Q: The target is a MIP18 family-like domain-containing protein from Sphingomonadales.

Target sequence: MHDLEGLIRRELDTIKDPCSIASGVPLGLDEMGLIDRIDIVGAAVTVYLRLTSPFCHMIGFFHVEAARLLGAIDGIETVQVIADNGLDWTPSLISAKAQRLRSERILAMADGLSEPA

Starting minibinder: SLLEMILRILEKMKKSKSKKMREVYESGIMKLRRHGPSLDILEHIYWEMAFFEDEMSEKDKRLLRRIAKELVRRQ

The predicted pose of the binder on its target:
């Protein structure tokens, strides 16, 4: 049977990181490497995020979306989202597939082919 | 050098009337101090700068393209 943490990660991965959407390579929270860890204590879930910038303005959006998605899961009553200082994330945390897509985008930019959003 | 080109754009963003562009400068400096100028950190800073490409002068867009070329070359 699937474990609860795996279900939580899959639900959180449906939340697309707005900066990745703007870059043209949309990625969910897990694929983007933003999920540091998930703590489950009884019916309480705490999601620890690793942000890409110390000036990220999206923590409220992430909390609202996580609460909506995880609150629909039987056995979860509370959801907390805690963000870090935004300095520990590096591109190596992104999935290998997504790293390739981002490299292809940089190659296109190097050739002067910038696509409108 | 790649770092020098990135720093030139960051210095322009420091002077921007846009708070978000000034935040790209501050974030870039903090990341360089935290991690040093490794290739993956320079790529990360490139992406943050490139988000604002449409607001840049043509001279700065050309510099951004040179940065992208150097990132590709070093892969």
């Amino acid at each position: 049977m699937h474990d609860l943490e795996g279900l939580i990660r899959r639900e959180l991965d449906t939340i697309k990181d707005p900066c990745s959407i703007a870059s043209g390579v949309p990625l969910g929270l897990d694929e983007m490497g933003l999920i540091d860890r998930i703590d489950i204590v009884g019916a309480a879930v705490t999601v620890y995020l690793r942000l890409t910038s110390p000036f990220c303005h999206m923590i409220g959006f992430f909390h609202v979306e996580a609460a909506r998605l995880l609150g629909a899961i039987d056995g979860i009553e509370t959801v907390q989202v805690i963000a870090d200082n935004g300095l520990d994330w590096t591109p190596s945390l992104i999935s290998a597939k997504a790293q390739r897509l981002r490299s292809e985008r940089i190659l296109a930019m190097a050739d002067g082919l910038s696509e409108p959003a | 050098s790649l770092l020098e080109m990135i720093l030139r754009i960051l210095e322009k963003m420091k002077k921007s009337k846009s708070k978000k562009m000034r935040e790209v400068y501050e974030s870039g400096i903090m990341k360089l101090r935290r991690h040093g100028p490794s290739l993956d950190i320079l790529e990360h800073i490139y992406w943050e700068m490139a988000f604002f490409e449409d607001e840049m002068s043509e001279k700065d867009k050309r510099l951004l393209r040179r940065i992208a070329k150097e990132l590709v070359r070093r892969q």

A: All structures and binding effects here are computed predictions, not experimental findings.

Q: What does Asp40Val + Trp47Leu + Lys61Arg do to the binder?

A: It ranks far worse than its parent, the starting design. On binder helix 3, Trp47 lies against target Ser23, Arg102, Arg105 and Ile106, whereas Leu47 reaches only Ile106 and the binder shifts. Val40 still meets target Pro91, and position 61 stays off the interface. No single substitution can be blamed.

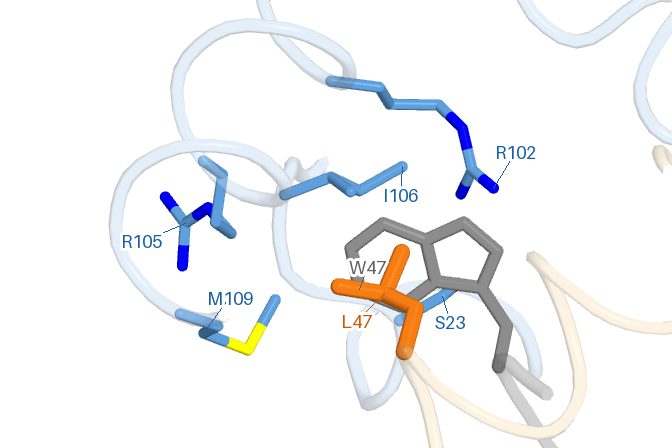
Trp47Leu, with the old side chain gray, the new one orange, and target residues including Arg102 and Ile106 blue. Dashes in these pictures mark polar contacts in a single prediction; the text follows the consensus of the predictions, so the two can differ.

Q: What about Lys31Met + Glu43Gln?

A: The calculation strongly disfavors it and cannot place the binder reliably. In the parent, Lys31 on helix 2 hydrogen-bonds to the backbone of target Thr52, and Glu43 rests on target Ile106. Methionine cannot donate that hydrogen bond, which may contribute.

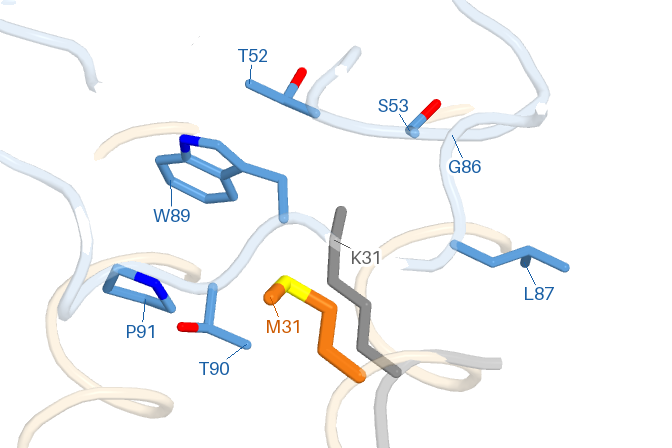
Lys31Met near target Thr52 and Trp89.

Q: How does Tyr46Phe + Asp54Lys fare?

A: It ranks about the same, so the parent stays. Binder residue 46 keeps target Ile106 but loses Met109, Lys54 grazes target Glu115, and binder Glu43 gains a salt bridge to target Arg102. The tyrosine hydroxyl seems dispensable.

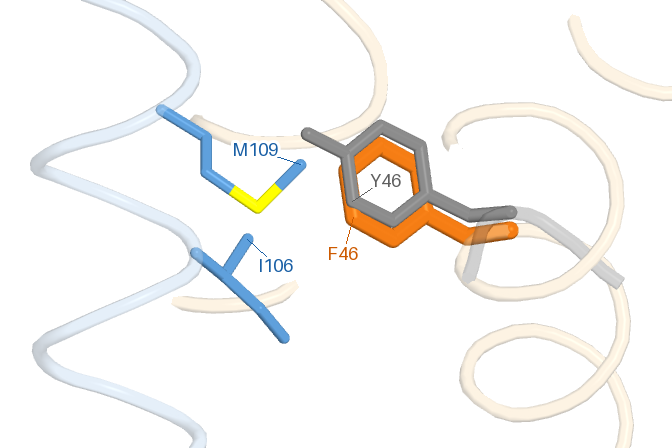
Tyr46Phe beside target Ile106 and Met109.

Q: And Asp40Val + Phe51Ala + Asp54Lys?

A: This mutant is predicted to diminish binding. Val40 only brushes target Pro91, where aspartate sits snugly, and Ala51 gives up the ring's contact with target Ala22. Lys54 skims target Glu115 and Ala117, apparently too little to compensate.

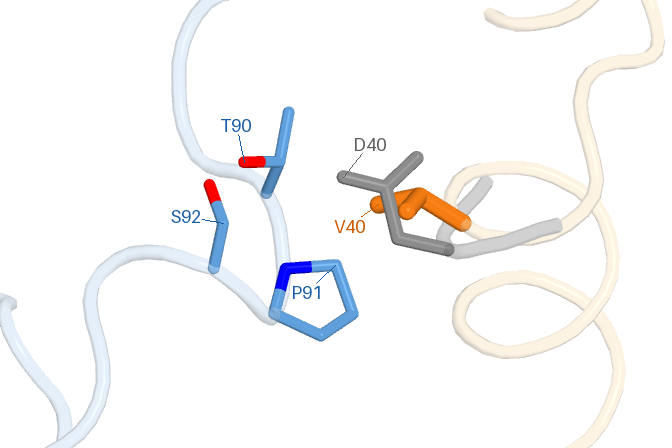
Asp40Val near target Thr90, Pro91 and Ser92.

Q: What happens with Glu26Phe + Asp40Tyr?

A: The predicted effect is strongly negative. Phe26 keeps the glutamate's contact with target Phe55, and Tyr40 adds target Ser92 to Pro91, while binder Tyr46 loses target Ile106. These contacts hardly explain so large a drop, though replacing Asp40 again accompanies a loss.

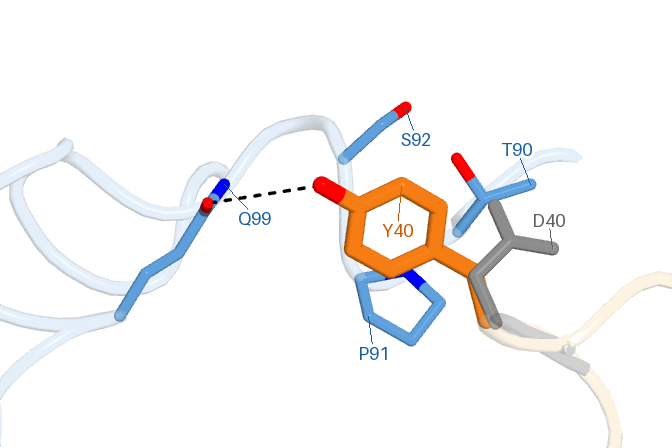
Asp40Tyr beside target Pro91 and Ser92.

Q: What of Glu26Arg + Asp40Ser + Glu48Thr?

A: By the model it is much less likely to bind, and its placement is uncertain. The parent's Glu26 meets target Phe55, Asp40 meets target Pro91, and Glu48 grazes target Thr52 and Ser53. Removing these acids together may upset the charge balance.

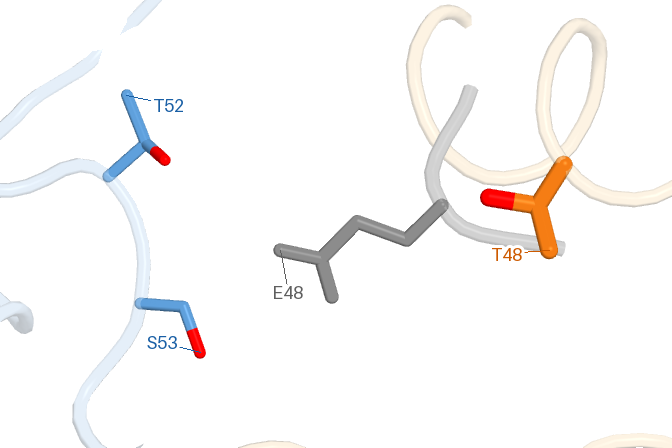
Glu48Thr overlaid on the parent's pose, near target Thr52 and Ser53.

Q: How about Ser27Tyr + Trp47Glu?

A: It ranks far worse. Tyr27 extends the serine's contacts with target Pro54 and Phe55 to Ser53 and Leu87, and hydrogen-bonds to the target's Thr52 backbone. Glu47, however, retains only a faint touch on target Arg102. The binder shifts, and its His44 leaves target Pro91. A charge may be a poor replacement for nonpolar packing at 47.

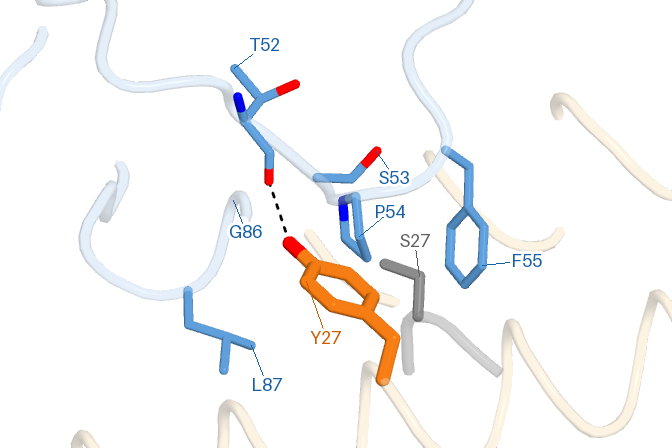
Ser27Tyr among target Thr52, Pro54, Phe55 and Leu87.

Q: What does Glu26Phe + Glu53Arg + Lys69Arg do?

A: Predicted binding is essentially unchanged, and the parent stays. Phe26 keeps target Phe55, Arg69 on helix 4 keeps target Ala110, and residue 53 brushes target Met109 instead of Ser114. Since Glu26Phe is tolerated here, Asp40Tyr looks the likelier culprit in their earlier pairing.

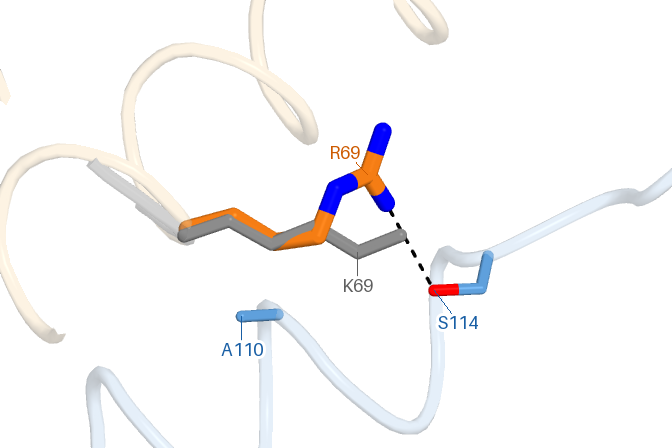
Lys69Arg near target Ala110 and Ser114.

Q: And Trp47Leu + Asp54Lys?

A: The pair is predicted to boost binding, and this mutant becomes the parent. Leu47 holds target Arg102, Arg105 and Ile106 and trades Ser23 for Ala22, so a smaller hydrophobic side chain appears sufficient. Lys54 reaches target Pro116, where aspartate has no steady partner. Binder His44 switches its hydrogen bond from the target's Thr52 backbone to Arg102, and binder Arg34 gains one to the target's Leu87 backbone. Both substitutions also occur in poorer mutants, so neither earns sole credit.

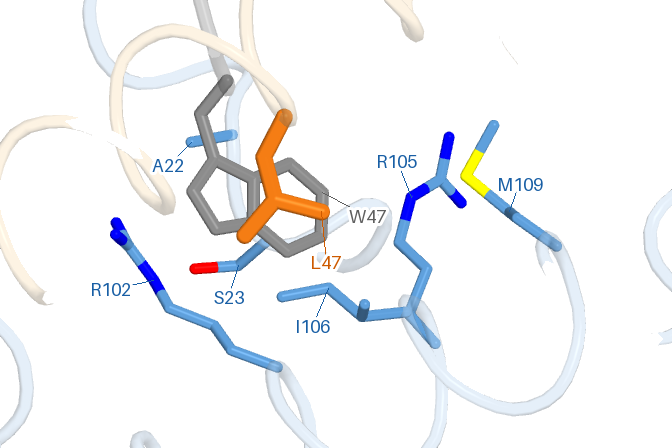
Trp47Leu among target Ala22, Arg102, Arg105 and Ile106.

Q: How does Lys31Arg + His44Tyr + Phe51Tyr compare with that parent?

A: It is heavily disfavored by the calculation. Arg31 preserves the bond to target Thr52, and residue 51 stays against target Ile21. Tyr44 still meets target Trp89 and Pro91 but loses the hydrogen bond to Arg102, while binder Asp40 leaves target Pro91. The larger ring at 44 may fit poorly.

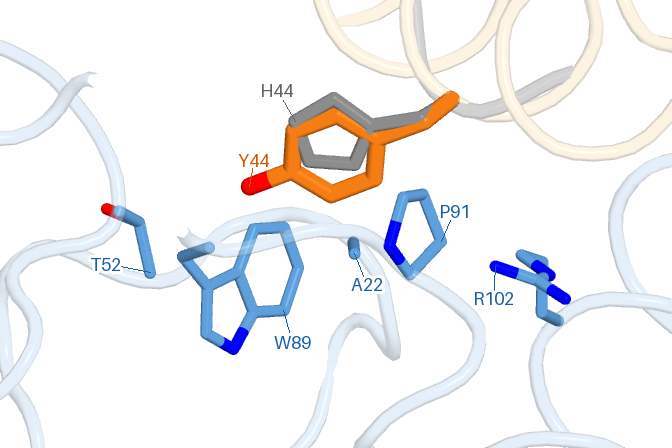
His44Tyr near target Trp89, Pro91 and Arg102.

Q: What about Asp40Val + Leu47Val + Arg65Leu?

A: Binding is predicted to diminish sharply, with no dependable docking. Leucine cannot reproduce the hydrogen bond from binder Arg65 to the target's Ala110 backbone, and Val47 may fall short of target Ile106. Losing Asp40 beside target Pro91 could also matter.

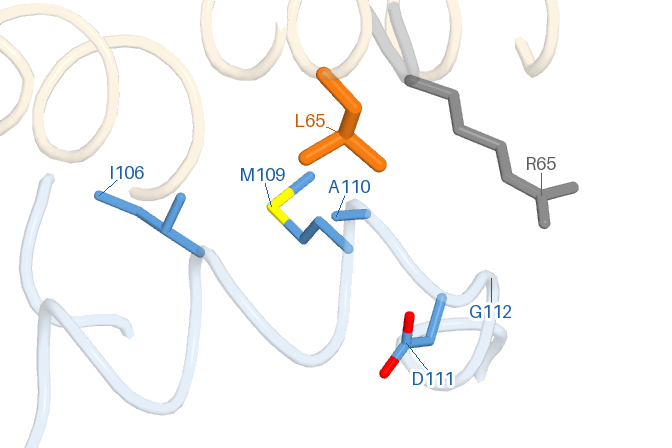
Arg65Leu overlaid on the parent's pose, near target Ala110 and Asp111.

Q: What comes of Glu43Leu + Leu47Gln + Val72Leu?

A: This mutant ranks much worse. Leu43 keeps target Ile106, but Gln47 leaves it for target Ser23 and Met109, and Leu72 loses the valine's hold on target Ile106 and Leu107. Poorer coverage of this hydrophobic helix face is a plausible cause.

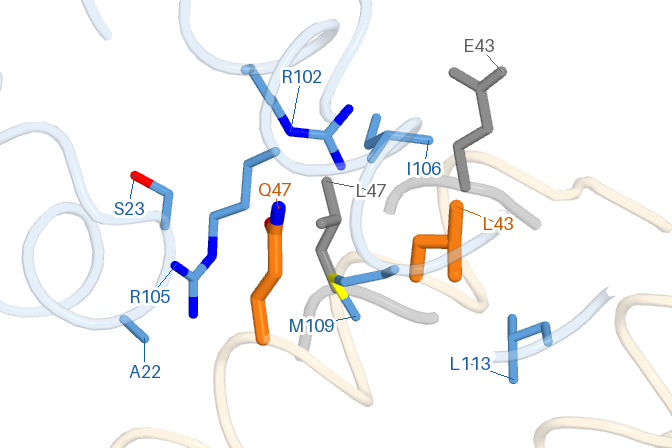
Leu47Gln and Glu43Leu near target Ser23, Ile106 and Met109.

Q: And His35Arg + Glu48Asp?

A: The predicted effect is large and negative. Arg35 forms a salt bridge and backbone hydrogen bond with target Asp88, replacing the histidine's bond to the target's Leu87 backbone. The shorter Asp48 loses target Ile21 and Ala22, and binder Arg34 and His44 lose their hydrogen bonds. The new charge pair apparently cannot repay that disruption.

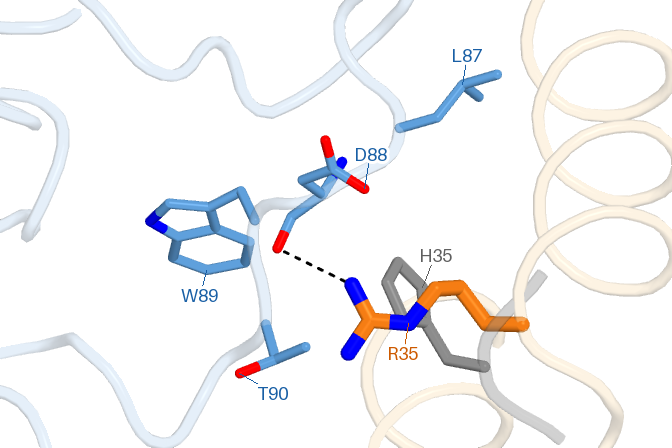
His35Arg beside target Leu87 and Asp88.

Q: How does His44Arg + Tyr46Ser fare?

A: It is far less likely to bind, by the model, which finds no trustworthy arrangement. Arginine would put a positive charge where His44 bonds to target Arg102, and serine lacks the ring that covers target Ile106 and Met109. Either could be responsible.

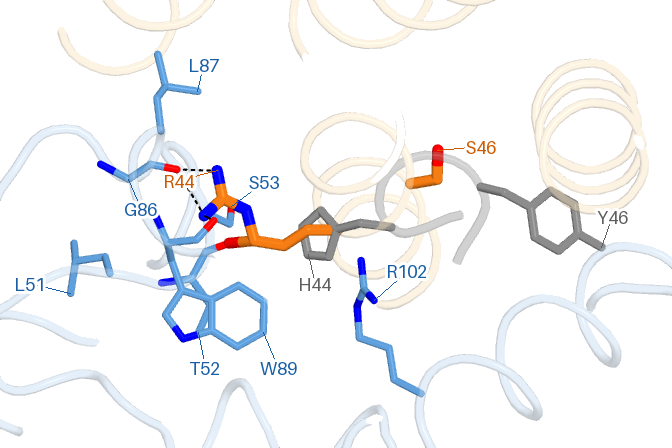
His44Arg and Tyr46Ser with target Thr52, Trp89 and Arg102.

Q: What happens with Glu23Met + Met30Ile + Arg65Ser?

A: The calculation strongly disfavors it. Binder positions 23 and 30 touch target Phe55 before and after, but Ser65 loses the arginine's packing and backbone hydrogen bond at target Ala110. That suggests a long donor matters at 65, although this mutant does not isolate it.

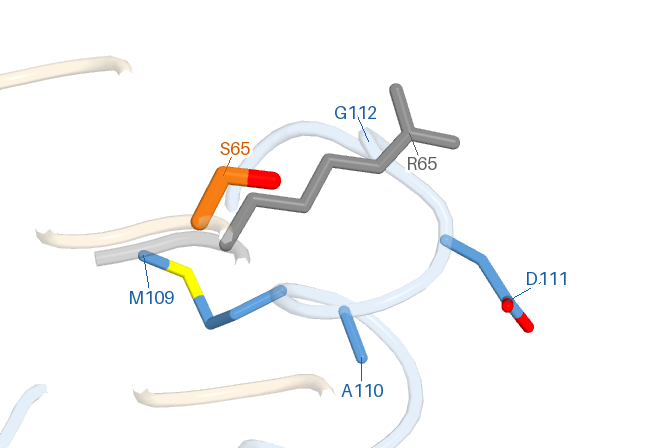
Arg65Ser near target Ala110 and Asp111.

Q: What about Glu26Met + Glu43Gln + Phe51Ala?

A: It ranks better and becomes the parent. Gln43 keeps target Ile106 and adds a hydrogen bond to target Gln99. Met26 offers target Phe55 a nonpolar neighbor in place of an acid, and Ala51 meets target Ala22 instead of Ile21. Binder Met30 moves from target Phe55 to Leu87. The new bond may help, but Glu43Gln and Phe51Ala also appear in disfavored mutants, so credit belongs to the combination.

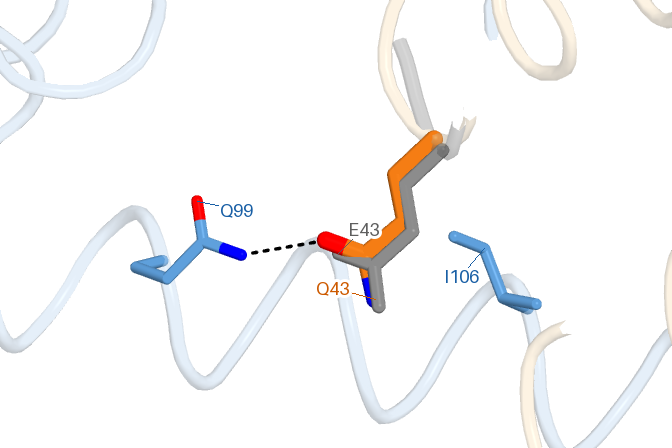
Glu43Gln beside target Gln99 and Ile106.

Q: Which design is best overall?

A: The one carrying Glu26Met + Glu43Gln + Trp47Leu + Phe51Ala + Asp54Lys. It ranks far better than the start, and its interface is predicted with confidence.

Its sequence is: SLLEMILRILEKMKKSKSKKMREVYMSGIMKLRRHGPSLDILQHIYLEMAAFEKEMSEKDKRLLRRIAKELVRRQ

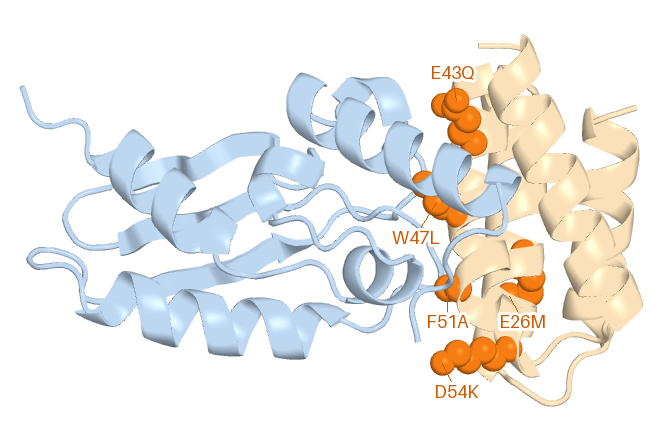
The final complex, with the target pale blue, the binder pale orange and the substituted side chains as orange spheres.

Q: What does this target want from a binder?

A: The predictions favor nonpolar cover for the target helix bearing Ile106, Leu107, Met109 and Ala110. The binder supplies it with leucine at 47, an aromatic ring at 46 and valine at 72. Binder Met26 and Met30 cover another patch, formed by target Pro54, Phe55 and Leu87, and alanine can suffice at binder position 51.

They also favor well-placed hydrogen bonds. Binder Lys31 reaches the target backbone at Thr52, binder Arg34 and His35 reach it at Leu87, and binder Arg65 at Ala110 and Asp111. Binder Gln43 and His44 bond to target Gln99 and Arg102 respectively, and Arg34 pairs with target Asp88.

The predictions argue against replacing binder Asp40 beside target Pro91, putting polar residues at 47, enlarging His44, or removing the donors at 31 and 65. Every mutant combines substitutions, so these preferences at single positions remain inferences.